# Side-chain swaps in a nanobody against BolA

The starting design was a 122-residue nanobody against the BolA protein from Rhodospirillales, and the modelling could not settle on how it sat on that target. Every structure and binding outcome described here was computed, not measured.

Target sequence: MDYRTRIEDKLTRHLEPVRLRIKDVSHRHAGHADRRVSDAPEGGETHFSVEVVSARFDGMARLARHRLVNELLADELKERVHALQLRTLTPAEDAAAADSPRRR

Starting nanobody: EVQLLESGGGEVQPGGSLRLSCAASGFTVGSNLMSWYRQAPGKQREWVSVIRSDGSTTYAESVKGRFTISRDNAKNTLYLQMSSLRAEDTAVYYCTSRITDPRTPYTRYLYWGQGTLVTVKP

Residues are numbered sequentially along each chain, not by an antibody scheme. Each candidate was compared with the parent sequence, meaning the best design up to that point.

## Tyrosine 106 to phenylalanine

The binder with tyrosine 106 swapped to phenylalanine matched the parent sequence in predicted binding. This removed a hydroxyl from CDR3, the third binding loop. Neither version could be placed reliably, leaving no contacts to interpret, and tyrosine stayed.

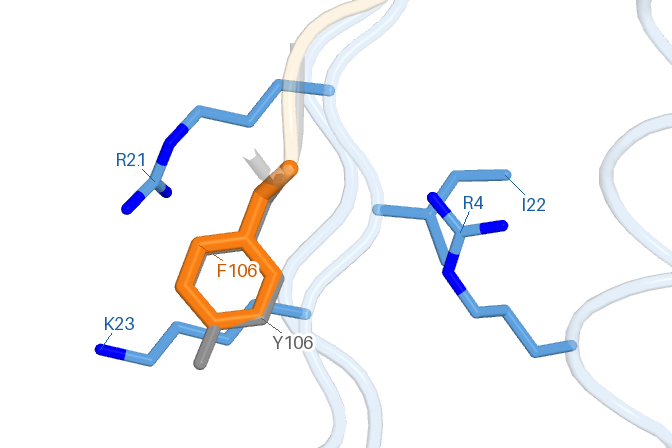
Binder tyrosine 106 (gray) to phenylalanine (orange), with target Arg4, Arg21, Ile22 and Lys23 in blue. Each close-up shows one of several predicted models, with close polar atoms joined by dashes; the text follows the consensus of the predictions, so the two can differ.

## Threonine 104 to aspartate

When CDR3 threonine 104 became aspartate, predicted binding rose sharply. The nanobody now had a well-defined placement, with Asp104 forming a salt bridge to Arg21 on a target strand. Pairing these opposite charges probably helped anchor the loop. The swap was carried forward.

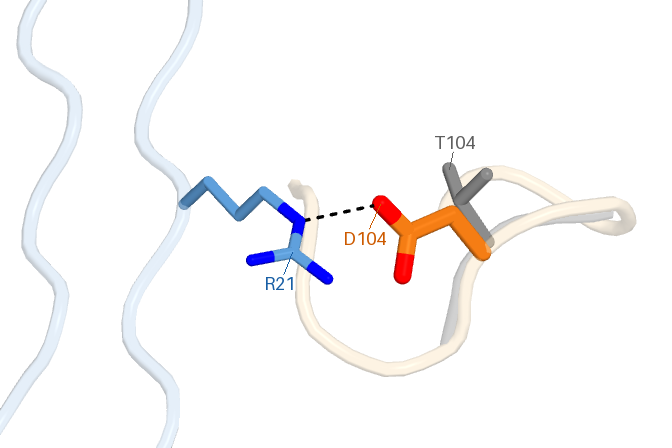
Threonine 104 to aspartate, with target Arg21.

## Arginine 52 to tyrosine

Swapping arginine 52 to tyrosine in CDR2 made the nanobody a better predicted binder. A salt bridge to Asp9 on the target helix gave way to a hydrogen bond and packing against the same residue. Binder Arg98 gained its own salt bridge to Asp9 and a hydrogen bond to the target's Glu8 backbone, suggesting that the arginines had competed for one acid. Tyr52 was kept.

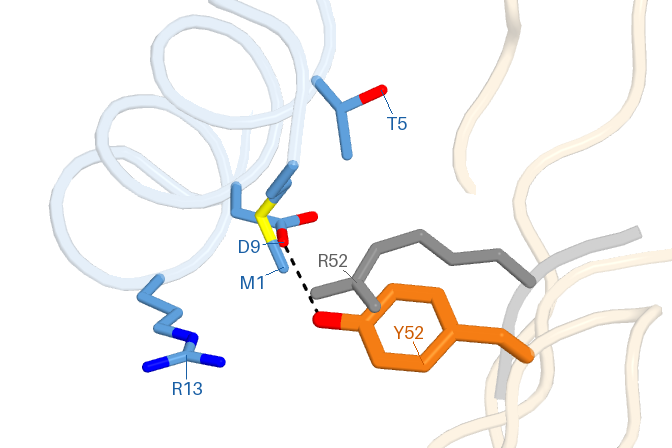
Arginine 52 to tyrosine, with target Met1, Thr5, Asp9 and Arg13.

## Leucine 33 to threonine

The candidate with CDR1 leucine 33 changed to threonine was predicted to outbind its parent. Leucine had only grazed target Asp9, and threonine made no lasting contact. Binder Arg98 gained packing against Asp9 but lost hydrogen bonds to target Glu8 and Thr12, while binder Arg108 stopped packing against Glu8. These mixed changes do not clearly explain the gain. Thr33 joined the parent sequence.

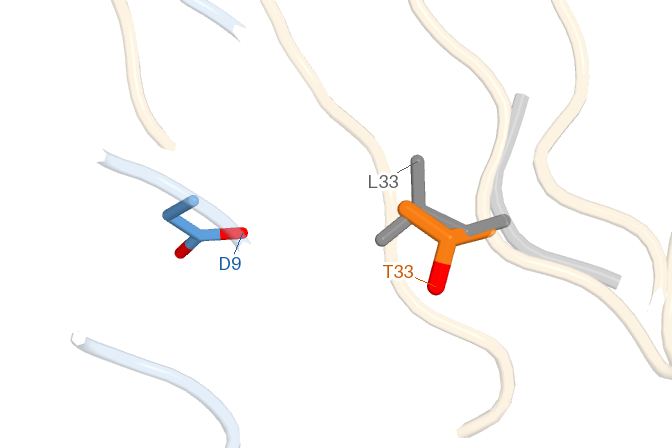
Leucine 33 to threonine, with target Asp9.

## Tyrosine 106 to phenylalanine in the updated parent

With tyrosine 106 changed to phenylalanine in this background, modelled binding stayed flat. Both rings lay against target Arg21 and Lys23, with the same backbone hydrogen bond to Ile22, so the hydroxyl appeared dispensable. The swap was not kept.

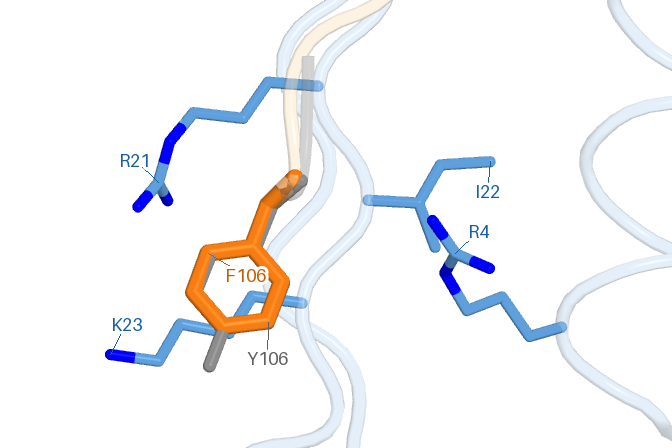
Tyrosine 106 to phenylalanine, with target Arg4, Arg21, Ile22 and Lys23.

## Threonine 107 to valine

Changing CDR3 threonine 107 to valine made no real difference to predicted binding. These similarly shaped side chains both rested against target Arg19 and Arg21, suggesting that shape mattered more than polarity. Threonine remained.

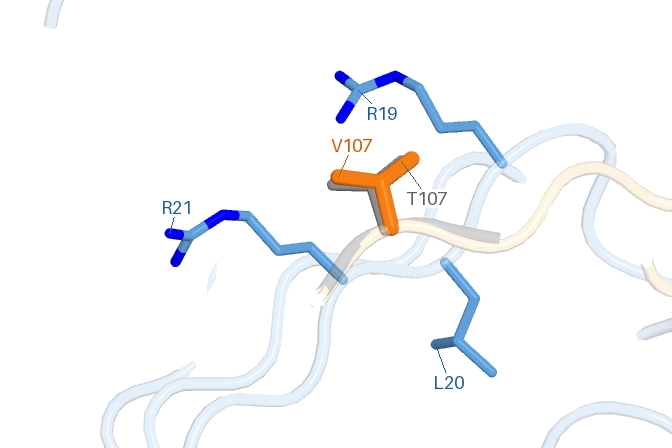
Threonine 107 to valine, with target Arg19, Leu20 and Arg21.

## Valine 50 to arginine

The binder with CDR2 valine 50 swapped to arginine was predicted to match its parent. Valine had brushed target Arg13, whereas arginine packed against Asp9 and formed a salt bridge with it. Binder Arg98 lost its packing on Asp9, perhaps offsetting the new contact. Valine stayed.

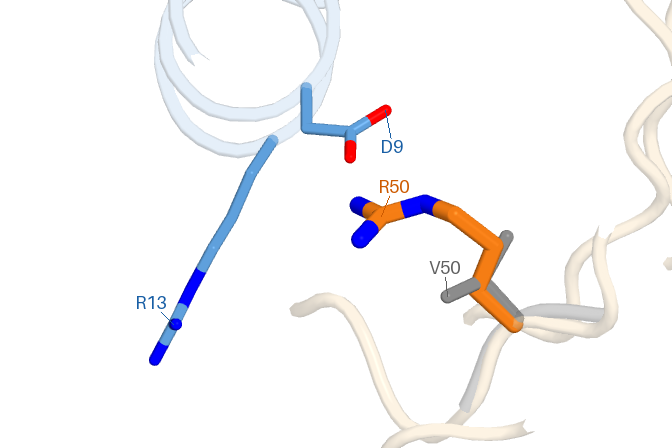
Valine 50 to arginine, with target Asp9 and Arg13.

## Arginine 98 to tyrosine

When CDR3 arginine 98 became tyrosine, predicted binding fell steeply. Arginine had lain along Glu8, Asp9 and Thr12 of the target helix, forming salt bridges to both acids despite the nearby positive Arg13. Tyrosine instead touched target Glu8 and Leu20 and hydrogen-bonded to the Pro17 backbone, while binder Leu110 lost its packing on Thr12. The missing charge pairing was the likely cost, and arginine was retained.

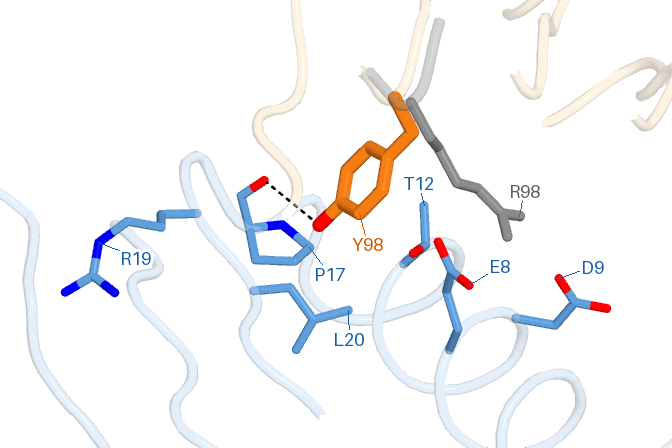
Arginine 98 to tyrosine, with target Glu8, Asp9, Thr12, Pro17, Arg19 and Leu20.

## Tyrosine 109 to arginine

Swapping CDR3 tyrosine 109 to arginine left computed binding about the same. Both packed against target Arg19. The swap brought like charges together, but flexible side chains may accommodate that. The parent sequence stood.

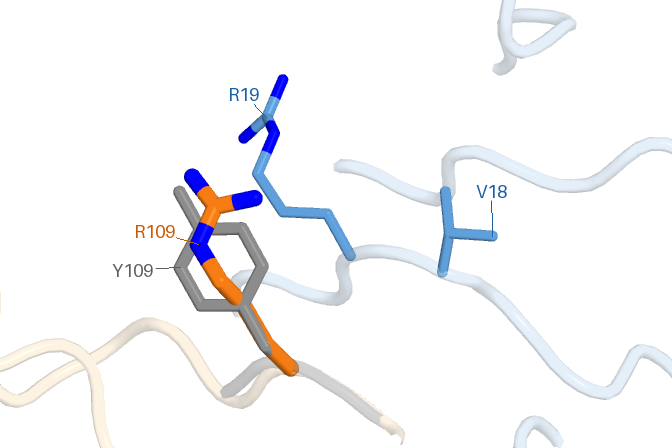
Tyrosine 109 to arginine, with target Val18 and Arg19.

## Tyrosine 106 to aspartate

The candidate with tyrosine 106 changed to aspartate was level with its parent in predicted binding. Aspartate gave up packing on target Arg21 but formed salt bridges to Arg21 and Lys23, and its backbone bonded to Arg4 as well as Ile22. Charge pairing may simply have replaced what the ring supplied. The swap was set aside.

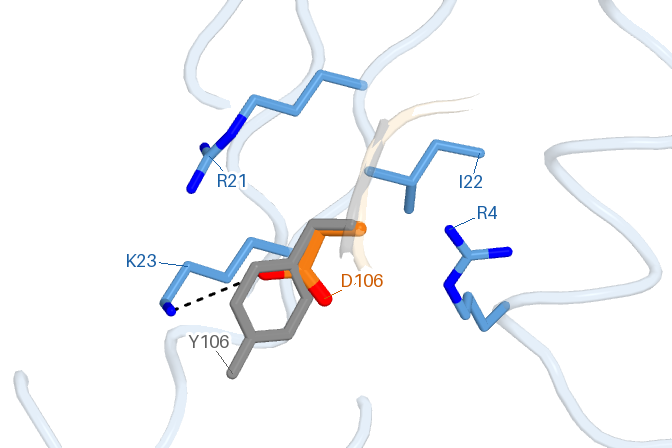
Tyrosine 106 to aspartate, with target Arg4, Arg21, Ile22 and Lys23.

## Valine 50 to phenylalanine

With valine 50 changed to phenylalanine, modelled binding held steady. Where valine had skimmed target Arg13, the ring covered Asp9, Thr12 and Arg13. Binder Arg108 gained packing on target Glu8, while binder Arg98 again lost it on Asp9. Filling this space apparently traded one contact for another, and valine remained.

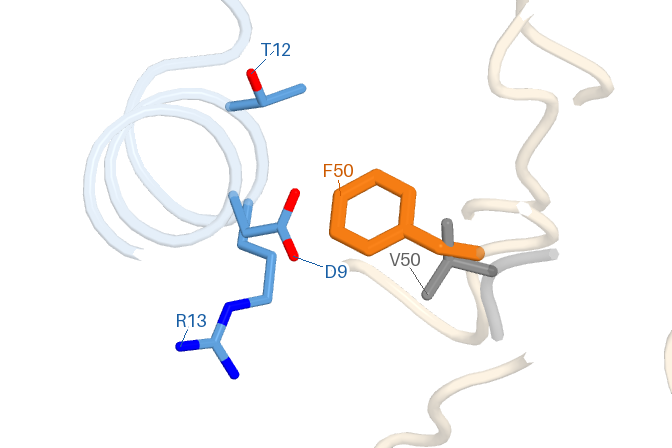
Valine 50 to phenylalanine, with target Asp9, Thr12 and Arg13.

## Aspartate 104 to threonine

Returning aspartate 104 to threonine made predicted binding far worse. The salt bridge to target Arg21 disappeared, and threonine found no stable partner. Binder Tyr106 and Thr107 also stopped packing against Arg21, suggesting that the acid had organized this whole patch. Asp104 stayed.

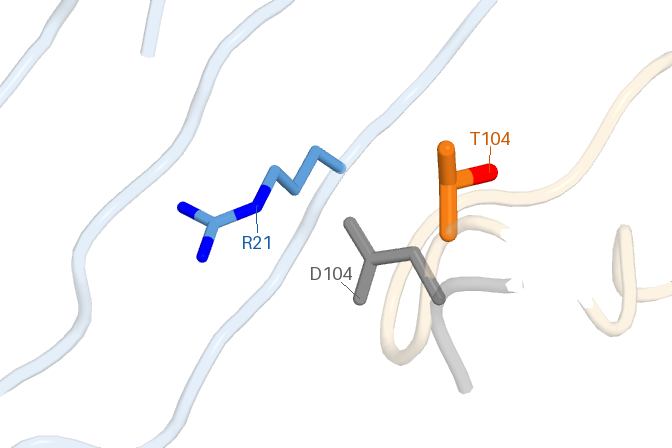
Aspartate 104 to threonine, with target Arg21.

## Arginine 108 to phenylalanine

The binder with CDR3 arginine 108 swapped to phenylalanine was computed to bind about as well as its parent. Arginine had formed a salt bridge with target Glu8, close to the like-charged Arg4. The ring instead packed against target Glu8, Thr12 and Leu20, and the backbone bond to Leu20 survived. That may have balanced the lost bridge and reduced packing by binder Tyr52, Arg98 and Thr107. The swap was not adopted.

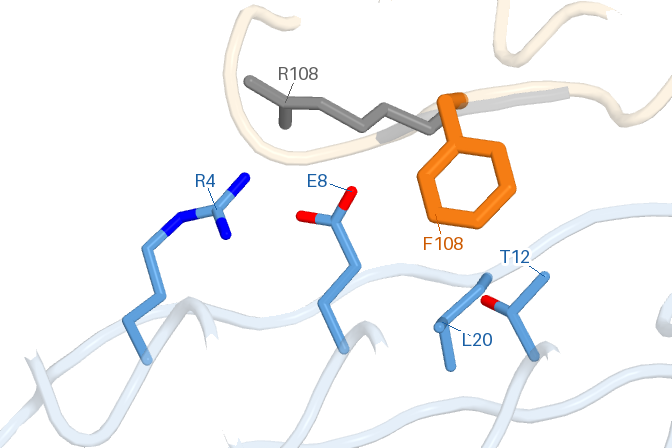
Arginine 108 to phenylalanine, with target Arg4, Glu8, Thr12 and Leu20.

## Leucine 110 to tryptophan

When CDR3 leucine 110 became tryptophan, predicted binding dropped sharply. Leucine had nestled among target Thr12, Glu16 and Pro17, with a backbone hydrogen bond to Val18. Tryptophan kept all but the Glu16 contact, and binder Arg98 lost packing on target Asp9. The bulky ring may have fitted poorly, though these modest changes hardly explain so large a fall. Leucine was retained.

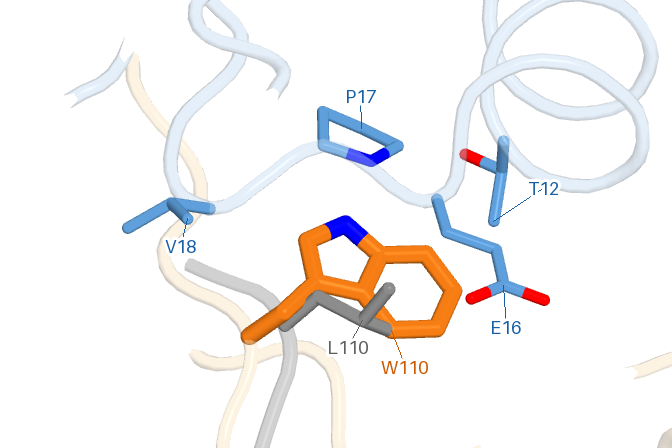
Leucine 110 to tryptophan, with target Thr12, Glu16, Pro17 and Val18.

## Arginine 108 to leucine

Changing arginine 108 to leucine made little difference to expected binding. Packing against target Glu8 and Leu20 seemingly compensated for the Glu8 salt bridge. The backbone bond to Leu20 persisted, and binder Arg98 gained a hydrogen bond to target Thr12. The parent sequence was unchanged.

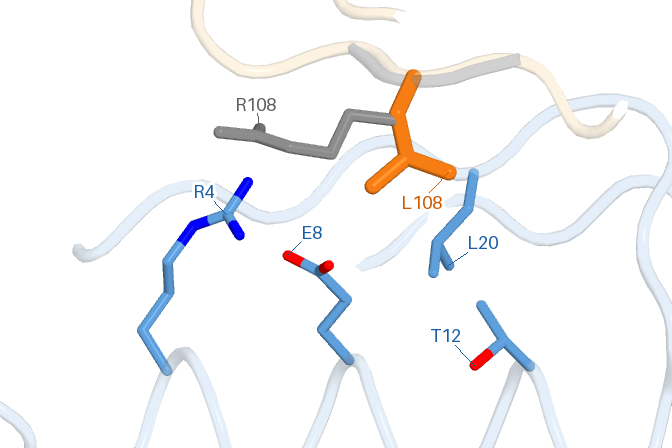
Arginine 108 to leucine, with target Arg4, Glu8, Thr12 and Leu20.

## Arginine 108 to alanine

The candidate with arginine 108 changed to alanine underperformed its parent in predicted binding. Alanine kept the backbone bond to target Leu20 but no longer reached Glu8, and binder Leu110 lost contact with target Pro17. Since phenylalanine and leucine were tolerated, this position probably needed bulk more than charge. Arginine stayed.

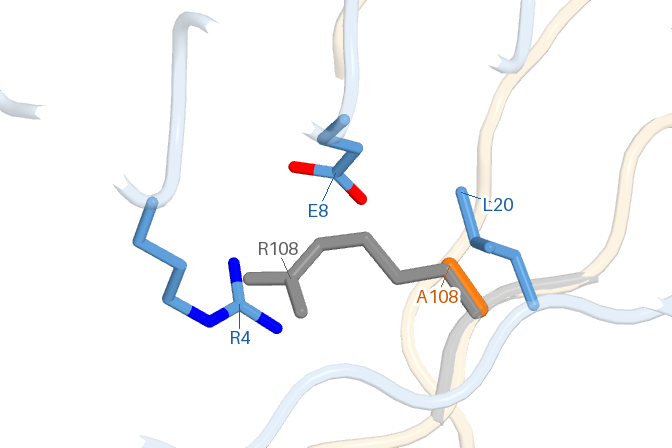
Arginine 108 to alanine, with target Arg4, Glu8 and Leu20.

## What this target wants from a binder

The best design combined leucine 33 to threonine, arginine 52 to tyrosine and threonine 104 to aspartate. It had a confidently modelled interface and was predicted to bind far better than the start.

Final nanobody: EVQLLESGGGEVQPGGSLRLSCAASGFTVGSNTMSWYRQAPGKQREWVSVIYSDGSTTYAESVKGRFTISRDNAKNTLYLQMSSLRAEDTAVYYCTSRITDPRDPYTRYLYWGQGTLVTVKP

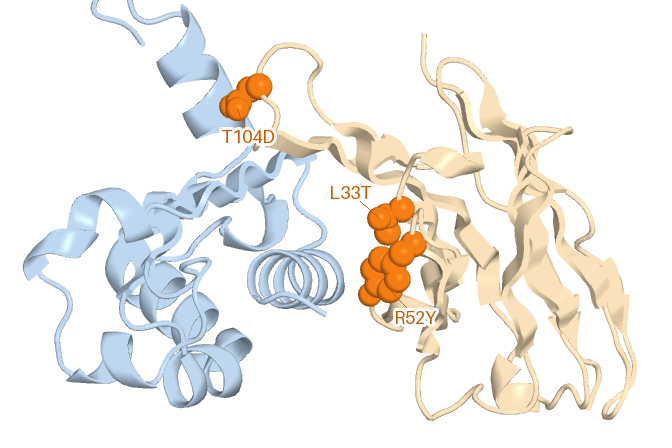
The final complex, with the target pale blue, the binder pale orange and side chains that differ from the start as orange spheres.

The predictions favor a CDR3 running alongside the target's strand, with the backbones of binder residues 106, 108 and 110 bonded to Ile22, Leu20 and Val18, respectively. They also favor complementary charges: an acid at binder position 104 for target Arg21, and arginine at 98 for target Glu8 and Asp9. Framework residues Tyr37, Arg45, Trp47 and Trp112 together covered target Thr12, Arg13 and Glu16, but were never varied.

Elsewhere on the binder, the models prefer leucine at 110, a sizeable side chain at 108, tyrosine over arginine at 52 and threonine over leucine at 33. Positions 50, 106, 107 and 109 tolerated the swaps tried, though even new salt bridges brought no predicted gain. The predictions argue against removing the charge at 98 or 104, enlarging 110 to tryptophan, or shrinking 108 to alanine.